# Redesigning an antibody Fv against a PepSY domain-containing protein

The target is a PepSY domain-containing protein from Enterococcaceae: MNEPLAKEDISFDLNGNIPKLYIKGQEAGVVSMTNHYVTSHIWGEGTNAITFVYLTNDDPKQKVLSIDRITGEVMNQ

The starting Fv, with its heavy chain (HC) and light chain (LC) each numbered sequentially: VH: EVQLVESGGGLVQPGGSLRLSCAASGFTDDNDQMHWVRQAPGKGLEWVAGIFTDVDYTYYADSVKGRFTISADTSKNTAYLQMNSLRAEDTAVYYCARPDYGTGISWAYWGQGTLVTVSS VL: DIQMTQSPSSLSASVGDRVTITCRASQDISGWLAWYQQKPGKAPKLLISWADRLQSGVPSRFSGSGSGTDFTLTISSLQPEDFATYYCQQQLGFPYTFGQGTKVEIK

Modelled complex:
């Protein structure tokens, strides 16, 4: 349904009190953000993924974006 | 022909409970957002709660957190606001509102409002 | 929370006047701002979304401008039916806060 996003289309800033997300340079309305972190261990590689549920300025339907922060892989819905 | 209709308002004593309903009809879009906004007599608008039903996320103003619960029954096209531990400052007209998927992200559709009076 | 401050709180103007209402956000909200009109005993009516997008069916004498923290609603030629209270609302993040309102009265 959604068009793919490239890595260069996405930036985010987690340094402030609330998460900021930019999609193609436009600040999105963040509905939720989760960060799933599992450290590496002898039975497998770890996980570090961040998922945003967000709104863009042209569509009231929420969208989901996941970023694998280890590999840089981007999935959007 | 599209319509939002609130119901369930009335007079209740402090500490009491009330459940508001917002019935949607005539909409053909894939909306999953509904919001409650209240207005105390002679005062401005205050957003109270919101729900995103497809992702099942709910959000509350600090003034109602822990006392109010927003929910929805998508099969009935109806959202609810369960209000517990009511206080005098909760006295207001309560509106439901939602966006229009055809024209923008802001809330184009509002119901007529239902009055909640909390008084001893 | 993002506070929204409107000014003035009220104003009096004549039919035909240009009316300007401002709204200031306590932090950068990009263009995530709506304007509503409310008449006594009625629900709010959406006028403008995304700071400057006129809602369908709203007269072209209404316009919005601004981005970031400072926003303006303008009525280019006030009409008798424009007596109302006007609210801005930020929609960038929860809680979705409204301004305190601006009441427009005819002289």
């Amino acid at each position: 349904m959604n068009e793919p996003l490239a890595k260069e289309d996405i930036s985010f800033d987690l340094n402030g009190n609330i998460p900021k997300l930019y999609i193609k340079g436009q600040e999105a309305g963040v509905v939720s953000m989760t960060n799933h972190y599992v450290t590496s261990h002898i039975w497998g590689e770890g996980t570090n993924a961040i998922t945003f549920v967000y709104l863009t300025n042209d569509d009231p339907k929420q969208k989901v974006l996941s970023i694998d922060r280890i590999t840089g892989e981007v999935m959007n819905q | 022909e599209v319509q939002l209709v609130e119901s369930g308002g009335g007079l209740v004593q402090p500490g009491g409970s009330l459940r508001l309903s917002c019935a949607a009809s005539g909409f053909t879009d894939d909306n999953d957002q509904m919001h409650w906004v209240r207005q105390a007599p002679g005062k401005g608008l205050e957003w109270v709660a919101g729900i995103f039903t497809d992702v099942d996320y709910t959000y509350y103003a600090d003034s109602v957190k822990g006392r109010f619960t927003i929910s929805a029954d998508t099969s009935k096209n109806t959202a609810y606001l369960q209000m517990n531990s009511l206080r005098a400052e909760d006295t207001a007209v309560y509106y439901c509102a939602r966006p229009d998927y055809g024209t923008g992200i802001s809330w184009a559709y509002w119901g007529q409002g239902t009055l909640v009076t909390v008084s001893s | 929370d993002i506070q929204m401050t409107q000014s003035p709180s009220s104003l009096s103007a004549s039919v035909g006047d240009r009316v300007t209402i401002t709204c200031r956000a306590s932090q950068d909200i990009s263009g995530w701002l709506a304007w509503y009109q409310q008449k006594p005993g009625k629900a709010p009516k959406l006028l403008i979304s995304w700071a400057d997008r006129l809602q369908s069916g709203v007269p072209s004498r209404f316009s919005g401008s601004g981005s970031g923290t400072d926003f303006t609603l303008t009525i280019s030629s006030l009409q008798p039916e424009d007596f109302a209270t006007y609210y801005c609302q930020q929609q960038l993040g929860f809680p979705y806060t409204f301004g305190q309102g601006t009441k427009v009265e005819i002289k």

All structures and binding changes here are computed predictions, not experimental observations.

Trial 1. The changes are D to Y at HC position 54 and I to T at HC position 105. HC D54 forms a salt bridge with target K61, and HC I105 rests against target N57. This pair is predicted to make the Fv bind far worse. The model cannot place the variant reliably. Losing the charge that pairs with K61 is a plausible cause, though the smaller, more polar threonine may contribute.

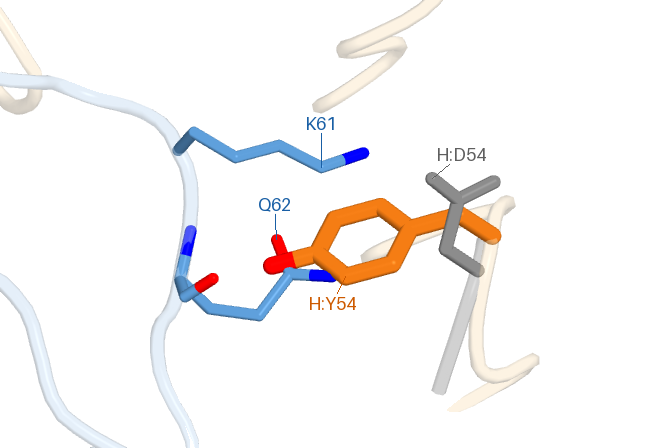
D to Y at HC position 54, overlaid on the earlier pose, with the old side chain gray, the new one orange, and target K61 and Q62 blue. These views use one predicted model apiece and draw its polar contacts as dashes; the discussion ignores those that don't recur across predictions.

Trial 2. Consider D to S at HC position 54 and I to L at HC position 105, again replacing the partners of target K61 and N57. Together they hurt predicted binding badly, and no dependable pose emerges. Small serine and bulky tyrosine both lack the negative charge, which suggests that charge matters at position 54, but both trials also alter position 105.

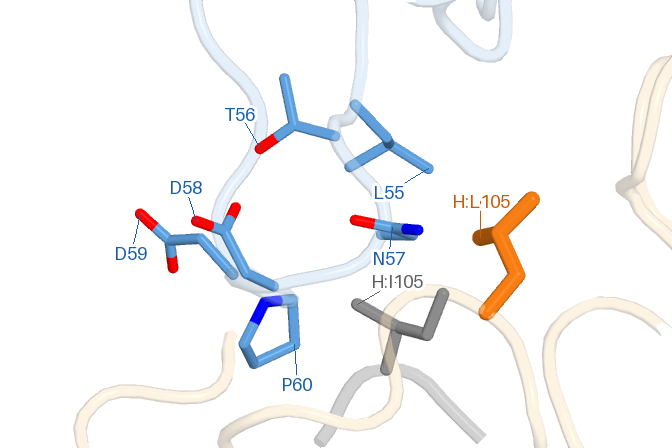
I to L at HC position 105, beside target residues L55 through P60.

Trial 3. This trial combines F to W at HC position 52 with F to H at LC position 94. Both phenylalanines touch target V31, and HC F52 also touches target L55. Predicted binding worsens sharply. The new contacts are uncertain, but tryptophan may crowd this hydrophobic patch, and polar histidine may cover it poorly.

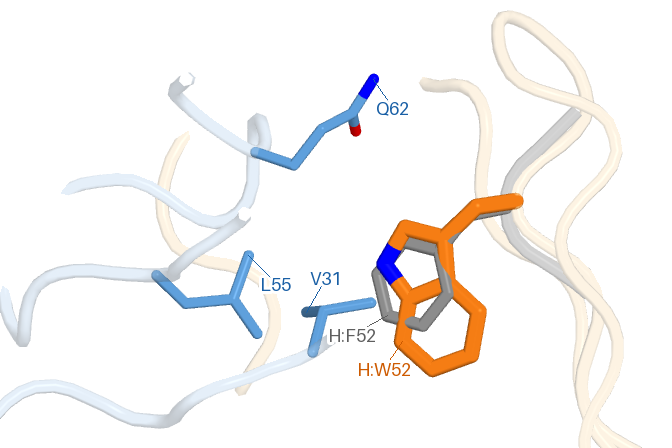
F to W at HC position 52, overlaid on the earlier pose, with target V31, L55 and Q62.

Trial 4. The single change is G to N at HC position 102, a CDR-H3 residue with no consistent target contact. Per the model, it enhances recognition of the target, and it enters the working design. The asparagine makes no consistent contact either, so the contacts do not explain the gain. Replacing flexible glycine might steady the loop.

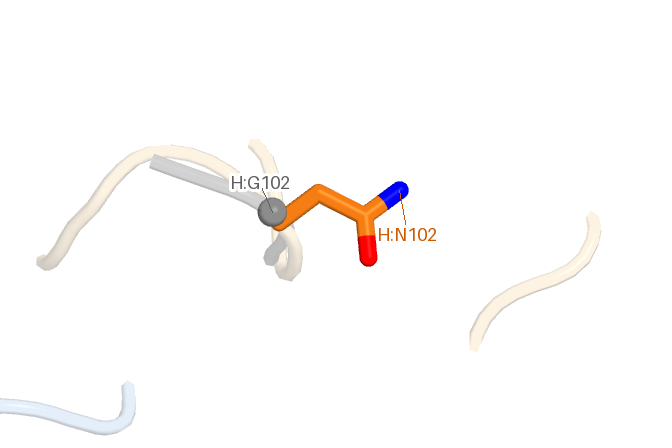
G to N at HC position 102, with no target residue near enough to show.

Trial 5. The changes are Y to D at HC position 101 and D to E at LC position 28. HC Y101 lies against target P60, while LC D28 sits near the likewise negative target E27. The variant is expected to bind much worse, and its position on the target is unresolved. Aspartate may be a poor substitute for a ring against proline, particularly near the acidic target D59. Glutamate, meanwhile, retains the charge that could repel E27.

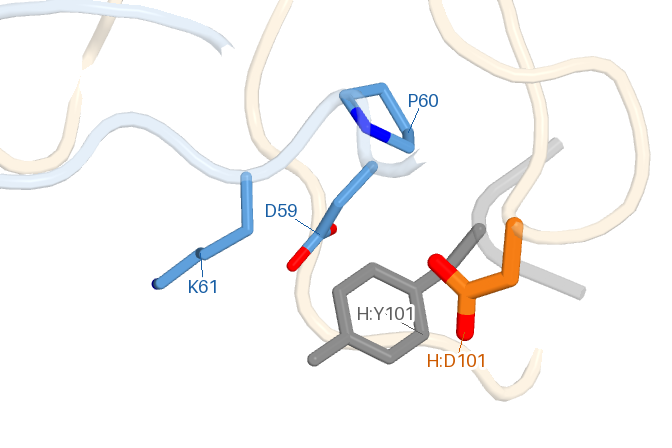
Y to D at HC position 101, with target D59, P60 and K61.

Trial 6. Take D to N at HC position 32 together with F to Y at HC position 52. HC D32 hydrogen-bonds to target Q62, and HC F52 now contacts target V31, L55 and Q62. These changes do great harm to modelled binding and leave no trustworthy pose. Both look conservative, yet one removes a charge near target K61 and the other brings a hydroxyl toward a largely nonpolar patch. Either could be responsible.

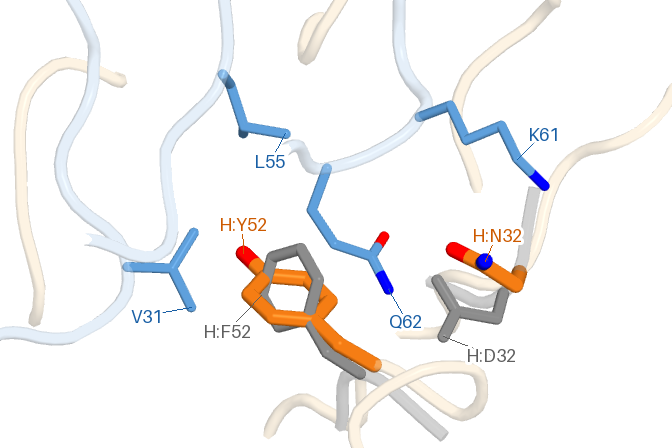
F to Y at HC position 52 and D to N at HC position 32, with target V31, L55, K61 and Q62.

Trial 7. The change is L to N at LC position 92, where leucine leans on target E27. Computed binding falls steeply. No reliable arrangement is found, but the loss belongs to this change alone. Glutamate has a nonpolar stem beneath its charged tip, and leucine may fit against it better than asparagine does.

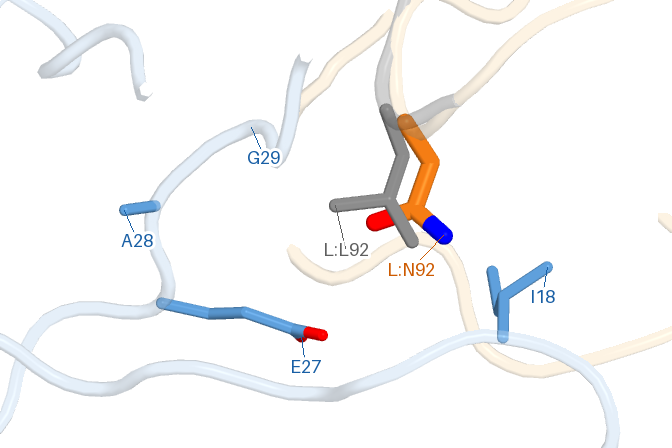
L to N at LC position 92, overlaid on the earlier pose, with target I18, E27, A28 and G29.

Trial 8. This trial pairs Y to H at HC position 59 with Q to N at LC position 27. HC Y59 contacts target V31 and hydrogen-bonds to its backbone, while LC Q27 only grazes target I18 and K20. The model predicts better recognition, so both changes join the working design. Neither new residue holds a steady contact. Instead, HC Y57 leaves target V53 and takes over both interactions with V31, and HC D32 gains a salt bridge to target K61. The benefit may come from this rearrangement, which cannot be assigned to either change alone.

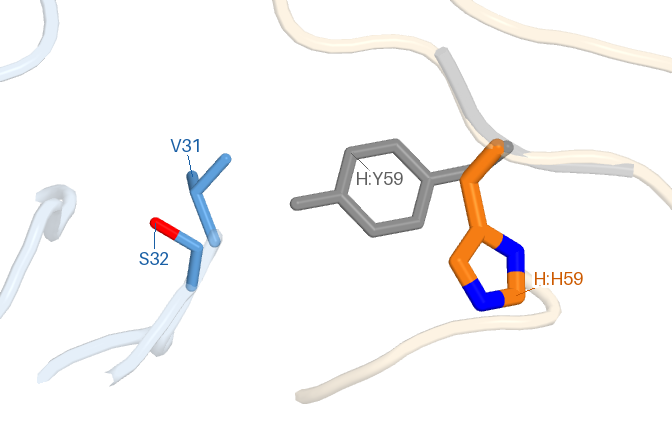
Y to H at HC position 59, with target V31 and S32.

Trial 9. The change is R to N at LC position 53, whose arginine hydrogen-bonds to the backbone of target N57. It makes the Fv a far weaker predicted binder, with no well-defined pose. Asparagine can also donate hydrogen bonds but is probably too short to reach. The lost positive charge may matter too, since target D58 is nearby.

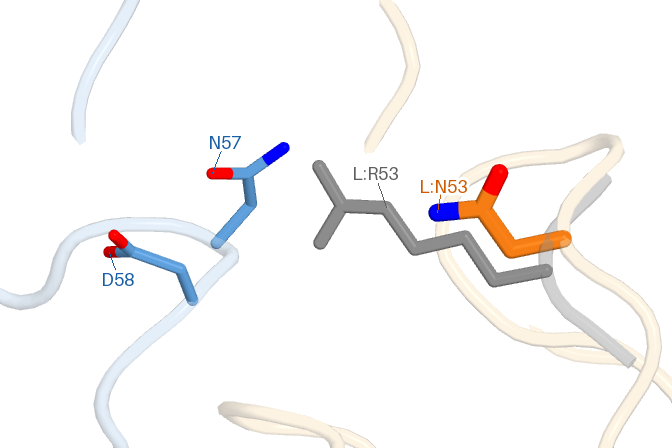
R to N at LC position 53, with target N57 and D58.

Trial 10. Now consider D to S at HC position 30 and Y to F at LC position 96. HC D30 at this stage has a backbone hydrogen bond with target K61, and LC Y96 just brushes target L55. The pair severely hurts predicted binding, and the new contacts cannot be established. A backbone bond could in principle survive the swap, so the missing charge near K61 or the missing tyrosine hydroxyl may be the cause.

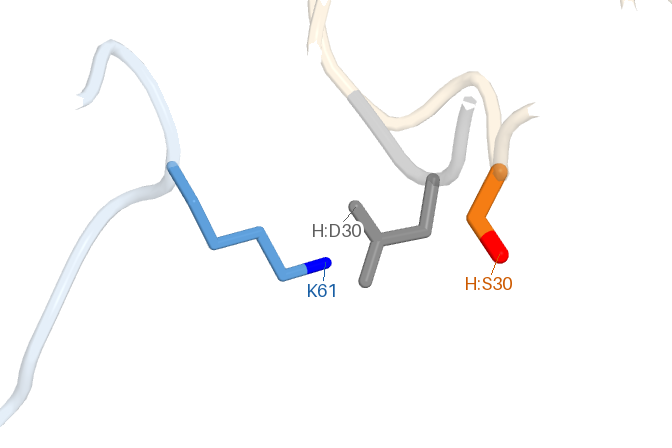
D to S at HC position 30, with target K61.

Trial 11. The changes are Y to L at HC position 57 and G to S at LC position 93. HC Y57 touches target V31 and S32 and hydrogen-bonds to the V31 backbone, while LC G93 has no lasting contact. Predicted binding improves, and the working design takes both. HC L57 sits against target S32 and V53, HC H59 picks up the packing and backbone bond at V31, and LC S93 lightly touches target I18. Leucine and histidine may share this strand surface more comfortably, although a contribution from serine cannot be excluded.

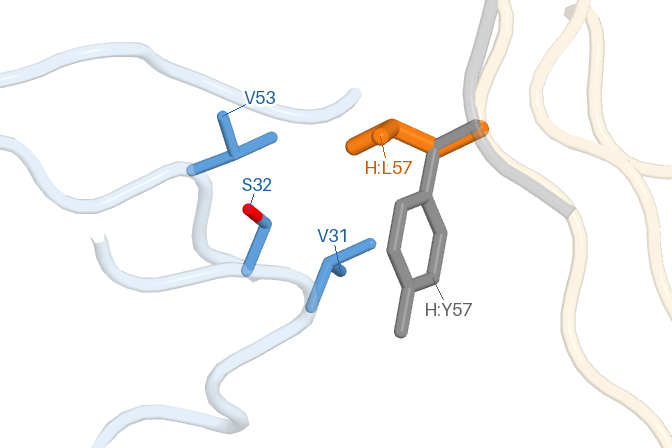
Y to L at HC position 57, with target V31, S32 and V53.

Trial 12. This trial combines D to I at HC position 54 with P to L at HC position 99. HC D54 pairs with target K61, and HC P99 lies against target P60. According to the model, recognition is greatly impaired, and no convincing complex results. Another uncharged residue at position 54 fits the idea that the salt bridge matters, but removing proline could also reshape CDR-H3.

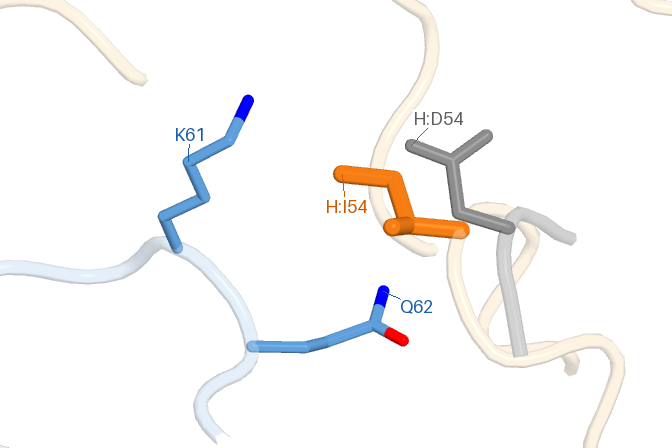
D to I at HC position 54, with target K61 and Q62.

Trial 13. The changes are D to N at LC position 28 and W to L at LC position 50. LC D28 is close to the like-charged target E27, and LC W50 spans target Q26 and N57. They make the Fv bind worse in the prediction. LC N28 has no steady contact, and LC L50 reaches only N57. LC S30 gains packing against E27, but hydrogen bonds disappear between LC W32 and E27, LC R53 and N57, and HC D30 and target K61. The broad tryptophan may support neighbouring contacts, so that its loss outweighs any relief of repulsion.

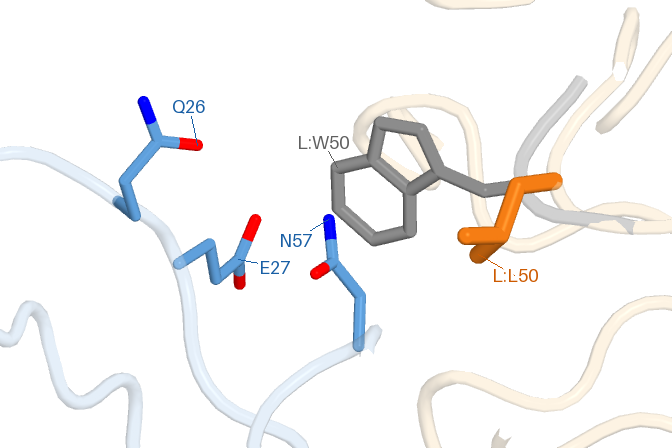
W to L at LC position 50, with target Q26, E27 and N57.

Trial 14. Turn to D to E at HC position 30 and F to N at HC position 52. HC D30 has its backbone bond with target K61, and HC F52 covers target V31, L55 and Q62. The pair hurts computed binding greatly. HC E30 hardly reaches K61, HC N52 keeps only Q62, and HC L57 loses target S32. Uncovering the hydrophobic patch is a likely cause, perhaps compounded by the weaker K61 contact.

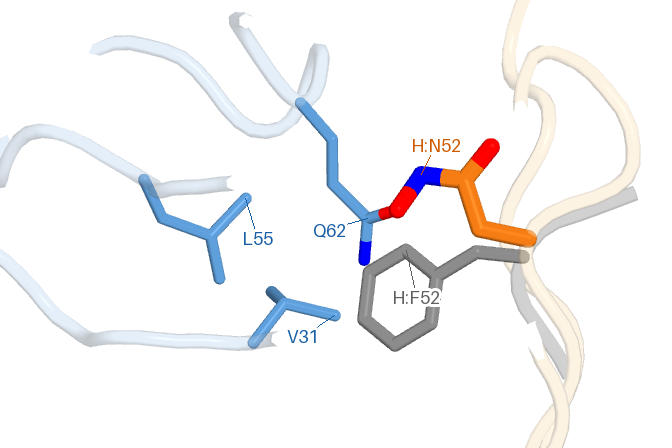
F to N at HC position 52, with target V31, L55 and Q62.

Trial 15. The change is Q to S at HC position 33, where glutamine hydrogen-bonds to the backbone of target P60. Predicted binding worsens by a wide margin. The variant cannot be positioned with confidence, but serine is probably too short to make that bond.

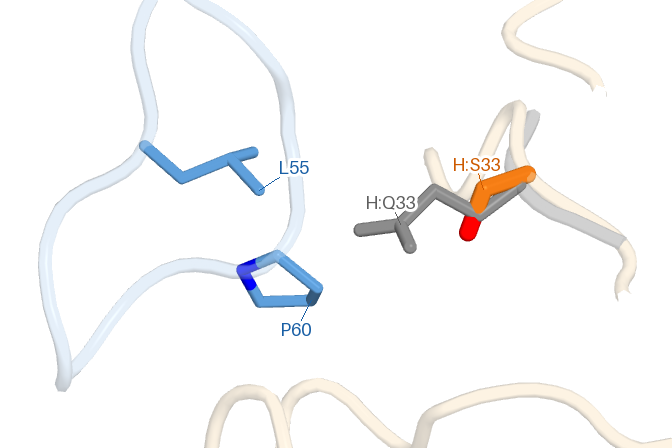
Q to S at HC position 33, with target L55 and P60.

The best design overall is the working design from trial 11: VH: EVQLVESGGGLVQPGGSLRLSCAASGFTDDNDQMHWVRQAPGKGLEWVAGIFTDVDLTHYADSVKGRFTISADTSKNTAYLQMNSLRAEDTAVYYCARPDYNTGISWAYWGQGTLVTVSS VL: DIQMTQSPSSLSASVGDRVTITCRASNDISGWLAWYQQKPGKAPKLLISWADRLQSGVPSRFSGSGSGTDFTLTISSLQPEDFATYYCQQQLSFPYTFGQGTKVEIK

It carries N102, H59 and L57 in the HC, and N27 and S93 in the LC. It is predicted to bind far better than the starting Fv, with moderate confidence in the modelled interface.

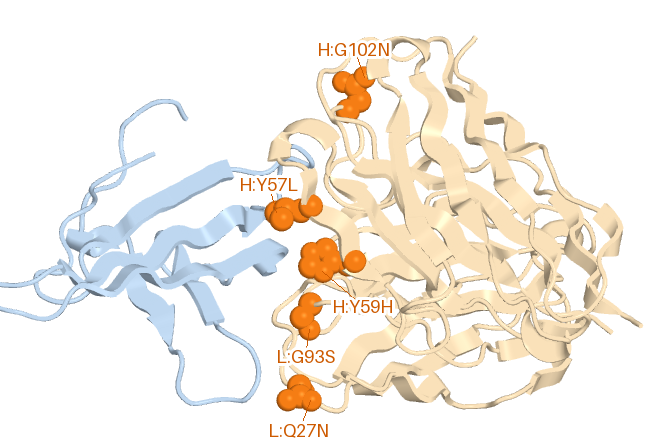
The final complex, with the target pale blue, the binder pale orange, and side chains that differ from the start as orange spheres.

Around the target's P60 to Q62 loop, the predictions favor aspartates at HC 30, 32 and 54 near K61, a long hydrogen-bond donor at HC 33, and proline at HC 99. On the target's strands, they favor phenylalanines at HC 52 and LC 94 against V31, with leucine at HC 57 and a hydrogen-bonding histidine at HC 59 alongside. Around target E27 and N57, the favored design keeps broad tryptophans at LC 32 and 50, nonpolar side chains at LC 92 and HC 105, and arginine at LC 53.

The clearest things to avoid are short polar replacements for HC Q33, LC R53 and LC L92, each of which alone costs much predicted binding. Removing the acids near target K61 or replacing HC F52, HC Y101 or LC W50 also looks unfavorable, though that evidence comes from paired changes. The case for LC W32 rests only on its modelled contacts.